# Mutating a minibinder against a DUF559 domain-containing protein

The target is a DUF559 domain-containing protein from Alphaproteobacteria.

Target sequence: MRGRKEAPIRLARGLRVNQTDEETVLWNRIRNRQIDGHKFARQIPIGRYSCDFVCREKKLVIEVDGGQHADSVADVVRDRYMADEGYRVLRFWNNDVLGNIEGVLLTIQSELAG

Starting binder sequence: QPPPDYLSREELERRAEEQLAEARRSGDLEAAFRRQFRELRRQTRYAGELAEYVLEVRKLLAQ

Computed backbone of the complex, before any changes:
């Protein structure tokens, strides 16, 4: 959700403040076409789901999971829906984002290349 | 809470060595990497194990 004033970036700030640290860390590394020139957008609805990060060109969804939502049945249903829509889903546990950001980025890059 | 099914370090190393052996046989490092990457991708619910695998492959290739 963007658009308001030229105070660079910070406008409807309440919505932005609700992002997790892990999502912010990952976003700062993938935004602005930093991974092989591919564009990601954040908090994008696909169907009834709000997806953490989406690269529409490559049909890739990236989810950062905080562990408190480790419901494998719901993940299977969500992933099947995304596959029916042509999207691939990479799901990272938030501790991996913080503890192994370089491996996470290389994995994203590898998925985009395929 | 952490996912319970992460592969051991030893299994990740074994898979990285299998990829290298396949690359030597085929002469195509990229194809070997992609095949193992897709195989692991299908086997994991969280991509954290895949991230560790990719790092291990990078270490082997940097030798």
């Amino acid at each position: 959700m963007r658009g308001r004033k030229e105070a660079p970036i910070r406008l409807a700030r309440g919505l932005r403040v609700n992002q997790t640290d892990e999502e912010t860390v990952l976003w700062n590394r993938i935004r602005n076409r930093q991974i092989d020139g591919h564009k990601f957008a954040r908090q994008i609805p696909i169907g009834r789901y709000s997806c953490d990060f989406v690269c529409r060109e490559k049909k890739l969804v990236i989810e950062v999971d905080g562990g408190q939502h480790a419901d494998s049945v719901a993940d299977v249903v969500r992933d099947r829906y995304m596959a029916d829509e042509g999207y691939r889903v990479l799901r990272f546990w938030n501790n991996d984002v913080l503890g192994n950001i370089e491996g996470v980025l290389l994995t994203i890059q590898s998925e985009l290349a395929g | 809470q952490p996912p319970p099914d992460y592969l051991s370090r030893e299994e990740l190393e074994r898979r990285a060595e299998e990829q290298l052996a396949e690359a030597r046989r085929s002469g195509d490092l990229e194809a070997a990497f992609r095949r193992q990457f897709r195989e692991l991708r299908r086997q994991t619910r969280y991509a954290g194990e895949l991230a560790e695998y990719v790092l291990e492959v990078r270490k082997l290739l940097a030798q």

All structures, and the effects of all mutations, are computed rather than measured.

## The binder's second and third helices

What is your best estimate: does R38E strengthen, weaken or preserve binding?

Result: It strengthens predicted binding and is carried forward. R38, on binder helix 2, has no steady partner, whereas E38 forms a salt bridge with target R88. Reversing the charge probably helps by complementing that arginine, which now also lies near binder R41.

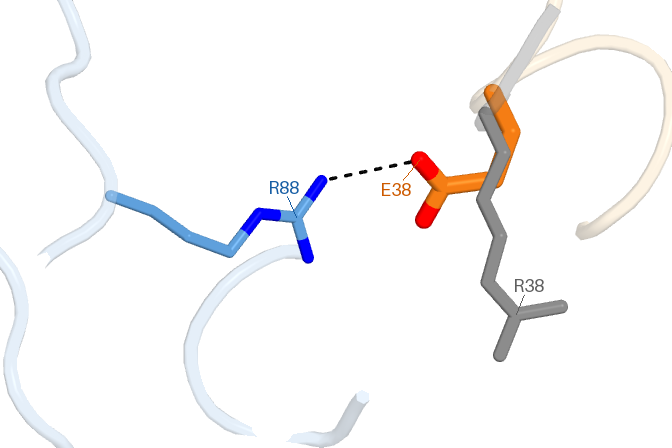
R38E beside target R88, with the old side chain gray, the new one orange and the target blue. Throughout, dashed lines are the polar contacts of just the one model drawn; a bond that most other predictions lack is treated as absent in the text.

Does F37N make this a better or a worse binder?

Result: A far worse binder, by prediction. F37, on binder helix 2, rests against target T107 and S110. With asparagine, the binder cannot be placed reliably, suggesting that a small polar amide cannot replace the ring's broad packing surface.

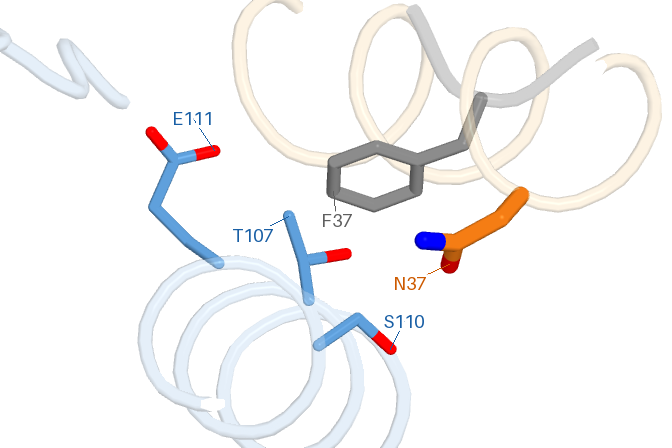
F37N laid onto the earlier pose, with target T107, S110 and E111.

Does the L50F variant enhance binding?

Result: No, it greatly reduces predicted binding. L50, on binder helix 3, sits against target T107. The variant docks differently, leaving F50 without a lasting contact. The rigid ring may not fit the space that leucine fills.

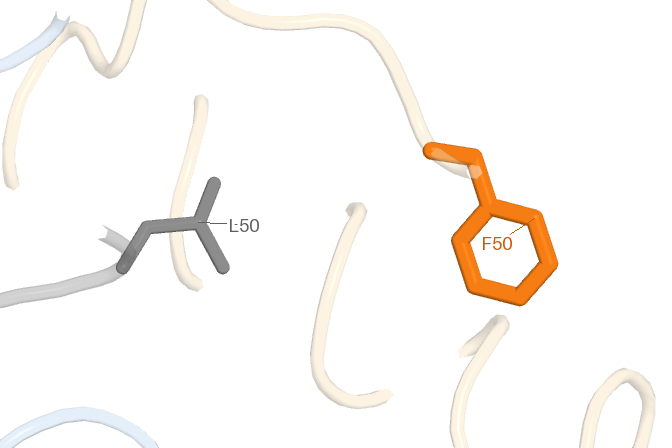
L50F, with the old binder laid onto the new pose and no target residue near enough to draw.

Would L55K strengthen the binder's grip?

Result: No, it weakens the modelled grip. L55, on binder helix 3, leans on target E102, while lysine only grazes target N100 and E102. No salt bridge appears, so the mutation seems to give up packing for little return.

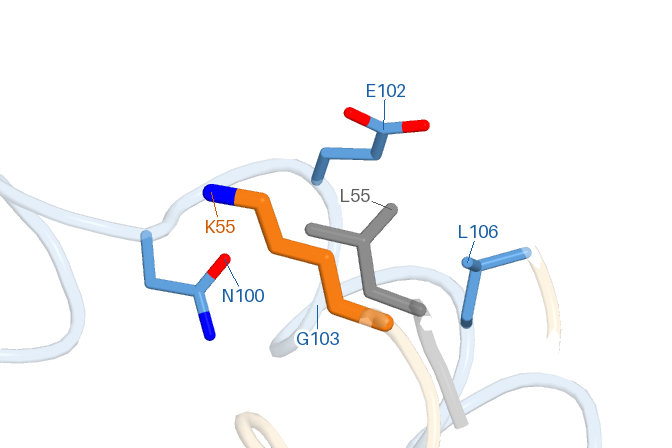
L55K with target N100, E102, G103 and L106.

Does binding get worse or better with R41W?

Result: Much worse, the prediction says. R41, on binder helix 2, hydrogen-bonds to the target's V89 backbone, lies against L90 and E111, and forms a salt bridge with E111. Tryptophan keeps the hydrogen bond and packs against all three, plus target R88, but has no charge. Binder R34 takes over the E111 bridge, close to the like charge of R88, and this apparently compensates poorly.

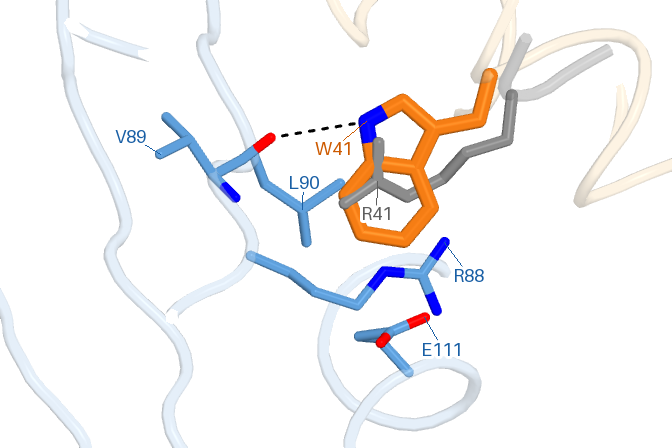
R41W with target R88, V89, L90 and E111.

Would you estimate that A51L strengthens, weakens or preserves binding?

Result: It weakens binding, by this computed estimate. A51, on binder helix 3, nestles against target G103 and V104, its backbone hydrogen-bonded to target T107. Leucine keeps the packing and reaches target D96, but the hydrogen bond disappears, as does binder Y6's contact with D96. The extra bulk probably disturbs a close fit.

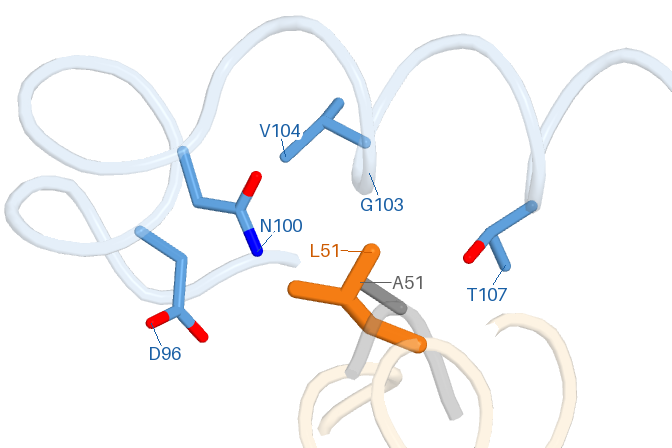
A51L with target D96, N100, G103, V104 and T107.

## Around the target's charged residues and strands

Does R45N turn this into a better or a worse binder?

Result: A worse one, as predicted here. R45, in the binder loop between helices 2 and 3, touches target D75 and forms a salt bridge with D79, but lies near the positive target R91. With asparagine the pose changes, and N45 merely brushes target Q43, R48 and S50. The short polar side chain may offer too little packing to hold the loop there.

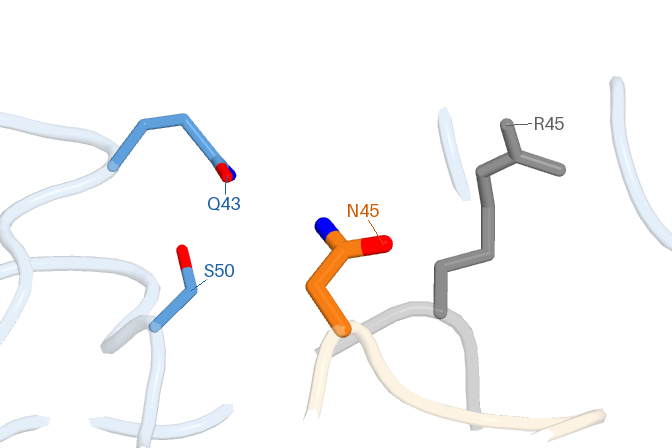
R45N, with the old binder laid onto the new pose, near target Q43 and S50.

Does E38Q enhance binding to the target?

Result: No, it reduces computed binding. Glutamine resembles glutamate in size but loses the salt bridge to target R88 and finds no other stable contact. Binder R41 also stops packing against target L90. The comparison points to negative charge as the useful feature here.

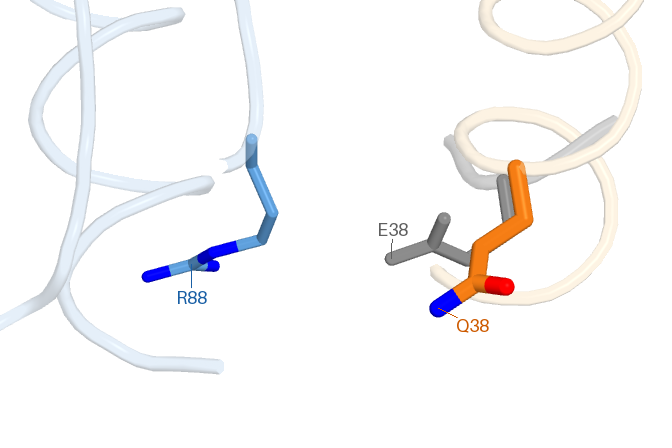
E38Q with target R88.

Would R45L tighten the binder's hold?

Result: Yes, it strengthens predicted binding and joins R38E in the best design so far. Leucine packs against target S72 and D75, giving up the bridge to target D79 but removing a positive charge beside target R91. Binder Y46 gains a hydrogen bond to D75, while binder Y6 loses touch with target D96. Better local fit and less repulsion plausibly outweigh the losses.

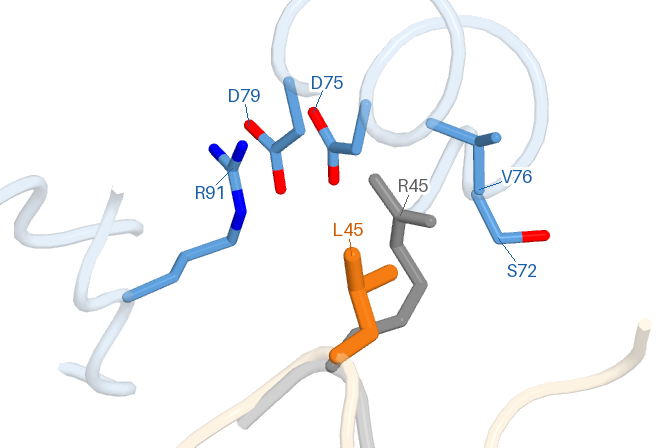
R45L with target S72, D75, V76, D79 and R91.

Is binding likely to get worse or better with A47Y?

Result: Far worse, according to the prediction. A47, in the same binder loop, makes a backbone-to-backbone hydrogen bond with target R91 and touches target F92. Tyrosine yields no dependable pose, probably because backbones this close leave little room for a ring.

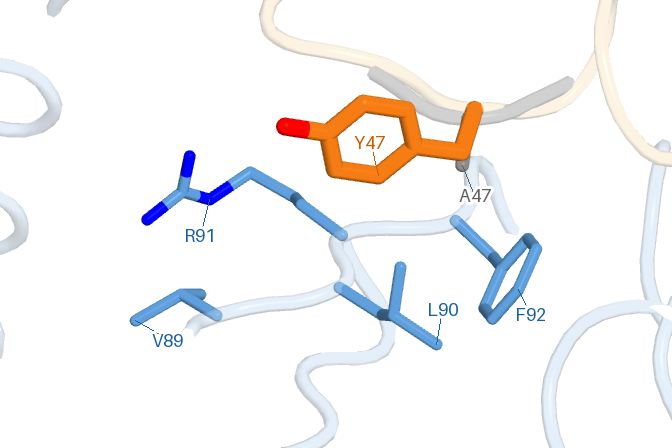
A47Y with target V89, L90, R91 and F92.

By your estimate, does Y46L strengthen, weaken or preserve binding?

Result: It sharply weakens predicted binding. Binder loop residue Y46 hydrogen-bonds to target D65 and D75 and packs among target D65, R91, F92 and W93. Leucine lacks both the ring and the hydroxyl, which may be why no convincing complex emerges.

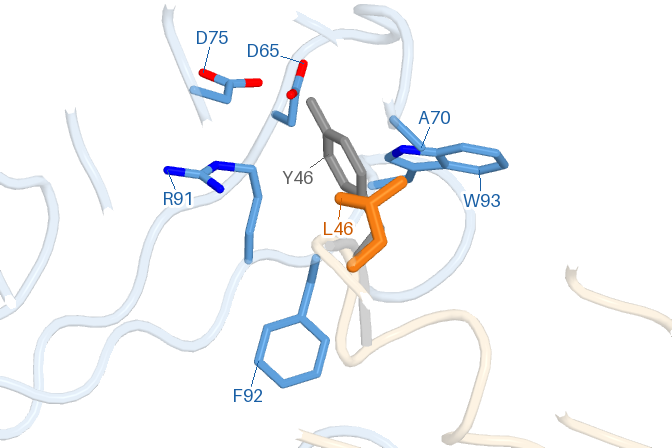
Y46L with target D65, A70, D75, R91, F92 and W93.

## Along the helical face

Does R58V give a better or a worse binder?

Result: A much worse binder, as modelled. R58, on binder helix 3, lies against target L106, and with valine the binder's placement becomes uncertain. Arginine makes no salt bridge to the target here, so its long reach may be what matters.

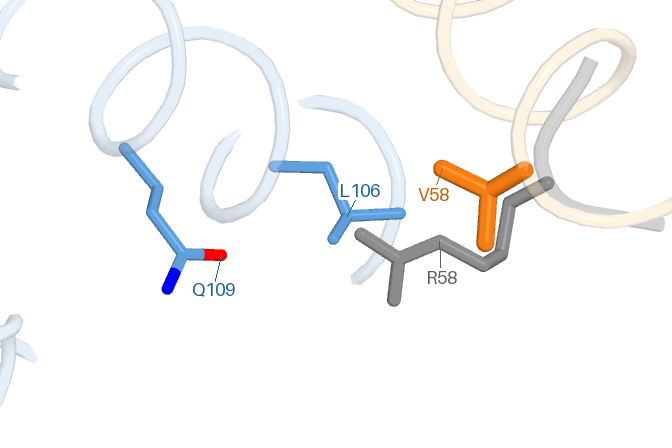
R58V with target L106 and Q109.

Does the R41D variant improve binding?

Result: No, predicted binding falls steeply, and no trustworthy pose remains. Aspartate is probably too short to copy arginine's contacts with target V89 and L90, and would repel target E111. Together with R41W, this argues for a long, positive side chain, even with target R88 nearby.

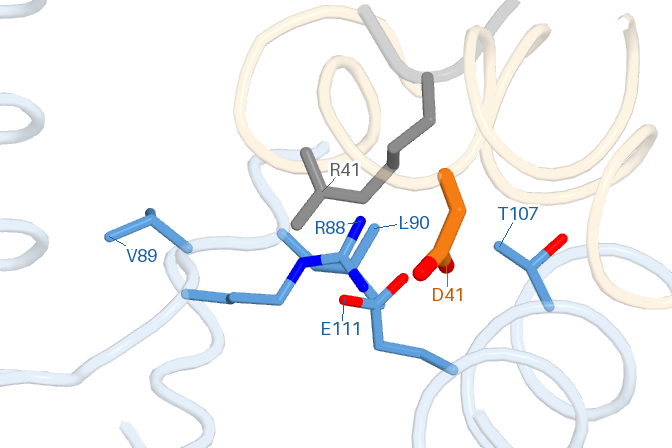
R41D laid onto the earlier pose, with target R88, V89, L90, T107 and E111.

Would L55S strengthen how the binder grips the target?

Result: No, the predicted grip is far weaker. In the best design so far, binder L55 only skims target N100, E102, G103 and L106. Serine adds a hydrogen bond to N100, while binder E52 comes near the similarly negative target D96. As with L55K, a polar replacement fares worse, though these light contacts do not explain so large a loss.

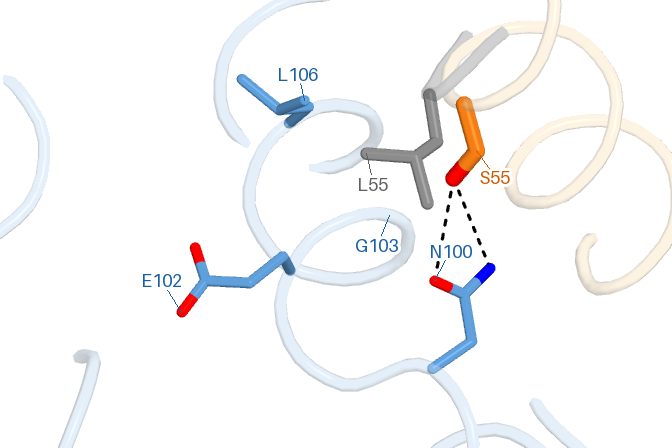
L55S with target N100, E102, G103 and L106.

## The binder's loop tyrosines

Does binding become worse or better with Y6R?

Result: Better, by prediction, and Y6R is kept alongside R38E and R45L. Y6, in the binder's N-terminal loop, has no consistent target contact at this step. Arginine forms a salt bridge with target D96, the likely source of the gain.

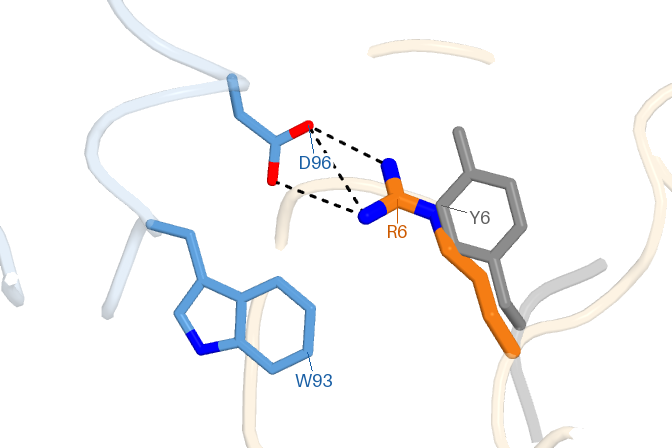
Y6R with target W93 and D96.

Do you expect Y46R to strengthen, weaken or preserve binding?

Result: It greatly weakens computed binding. Arginine replaces tyrosine's hydrogen bonds to target D65 and D75 with salt bridges and still touches target R91 and W93. However, it loses the packing against target D65 and F92 and puts a positive charge beside R91. The site seems to suit a neutral aromatic hydrogen-bond donor better.

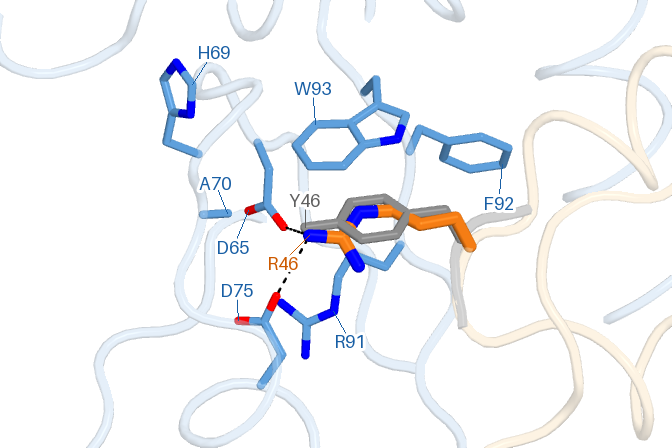
Y46R with target D65, H69, A70, D75, R91, F92 and W93.

## The phenylalanines of binder helix 2

Applied to the current best design, does F37N make a better or a worse binder?

Result: Again a far worse one, by prediction. Without the ring against target T107 and S110, the binder has no reliable placement. The gains elsewhere apparently cannot make up for this packing.

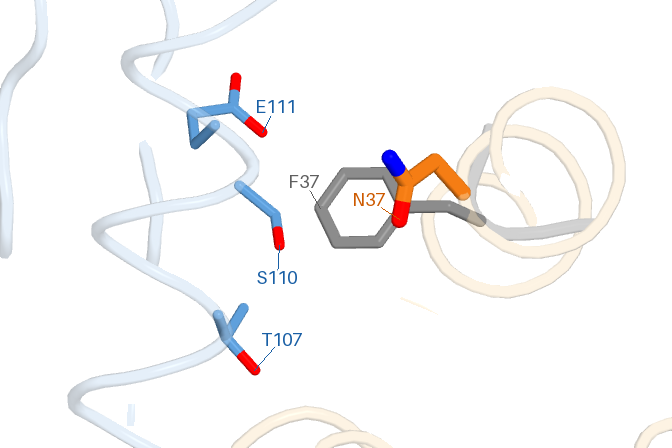
F37N overlaid on the earlier pose, beside target T107, S110 and E111.

Does F33N enhance binding?

Result: No, it severely reduces predicted binding. Binder F33, a helical turn from F37, rests on target S110, and asparagine leaves the docking unresolved. The two rings may form a shared packing surface, and could also support the binder's own fold.

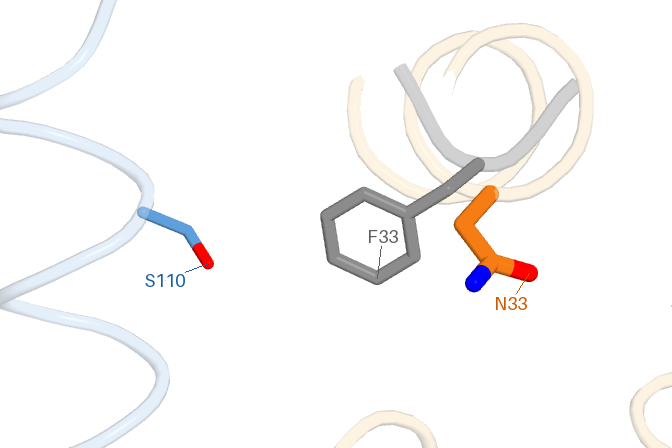
F33N with target S110.

## The whole interface

The best design overall carries Y6R, R38E and R45L. It ranks far above the start, and its interface is predicted with confidence.

Final binder sequence: QPPPDRLSREELERRAEEQLAEARRSGDLEAAFRRQFEELRRQTLYAGELAEYVLEVRKLLAQ

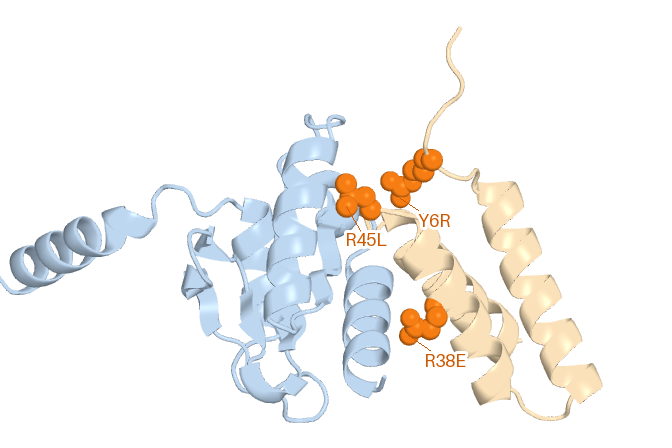
The final complex, with the target pale blue, the binder pale orange and side chains that differ from the start as orange spheres.

The predictions favor a binder loop that fits closely against the target's strands. Tyrosine at 46 combines aromatic packing with hydrogen bonds to target D65 and D75, and a small alanine at 47 accompanies backbone pairing with target R91. Beside them, leucine at 45 does better than arginine or asparagine.

Against the target helix spanning E102 to E111, they favor phenylalanines at binder positions 33 and 37, leucines at 50 and 55, a small residue at 51 and a long one at 58. They also favor matched charges: binder R6 with target D96, binder E38 with target R88, and binder R41 with target E111.

They disfavor added bulk at binder positions 47, 50 and 51, polar replacements at 33, 37 and 55, a short side chain at 58, and loss of the matched charge at 38 or 41. They also warn against trading the ring at 46 for salt bridges: in this series, new charge pairs help where the old side chain has no steady target contact to lose.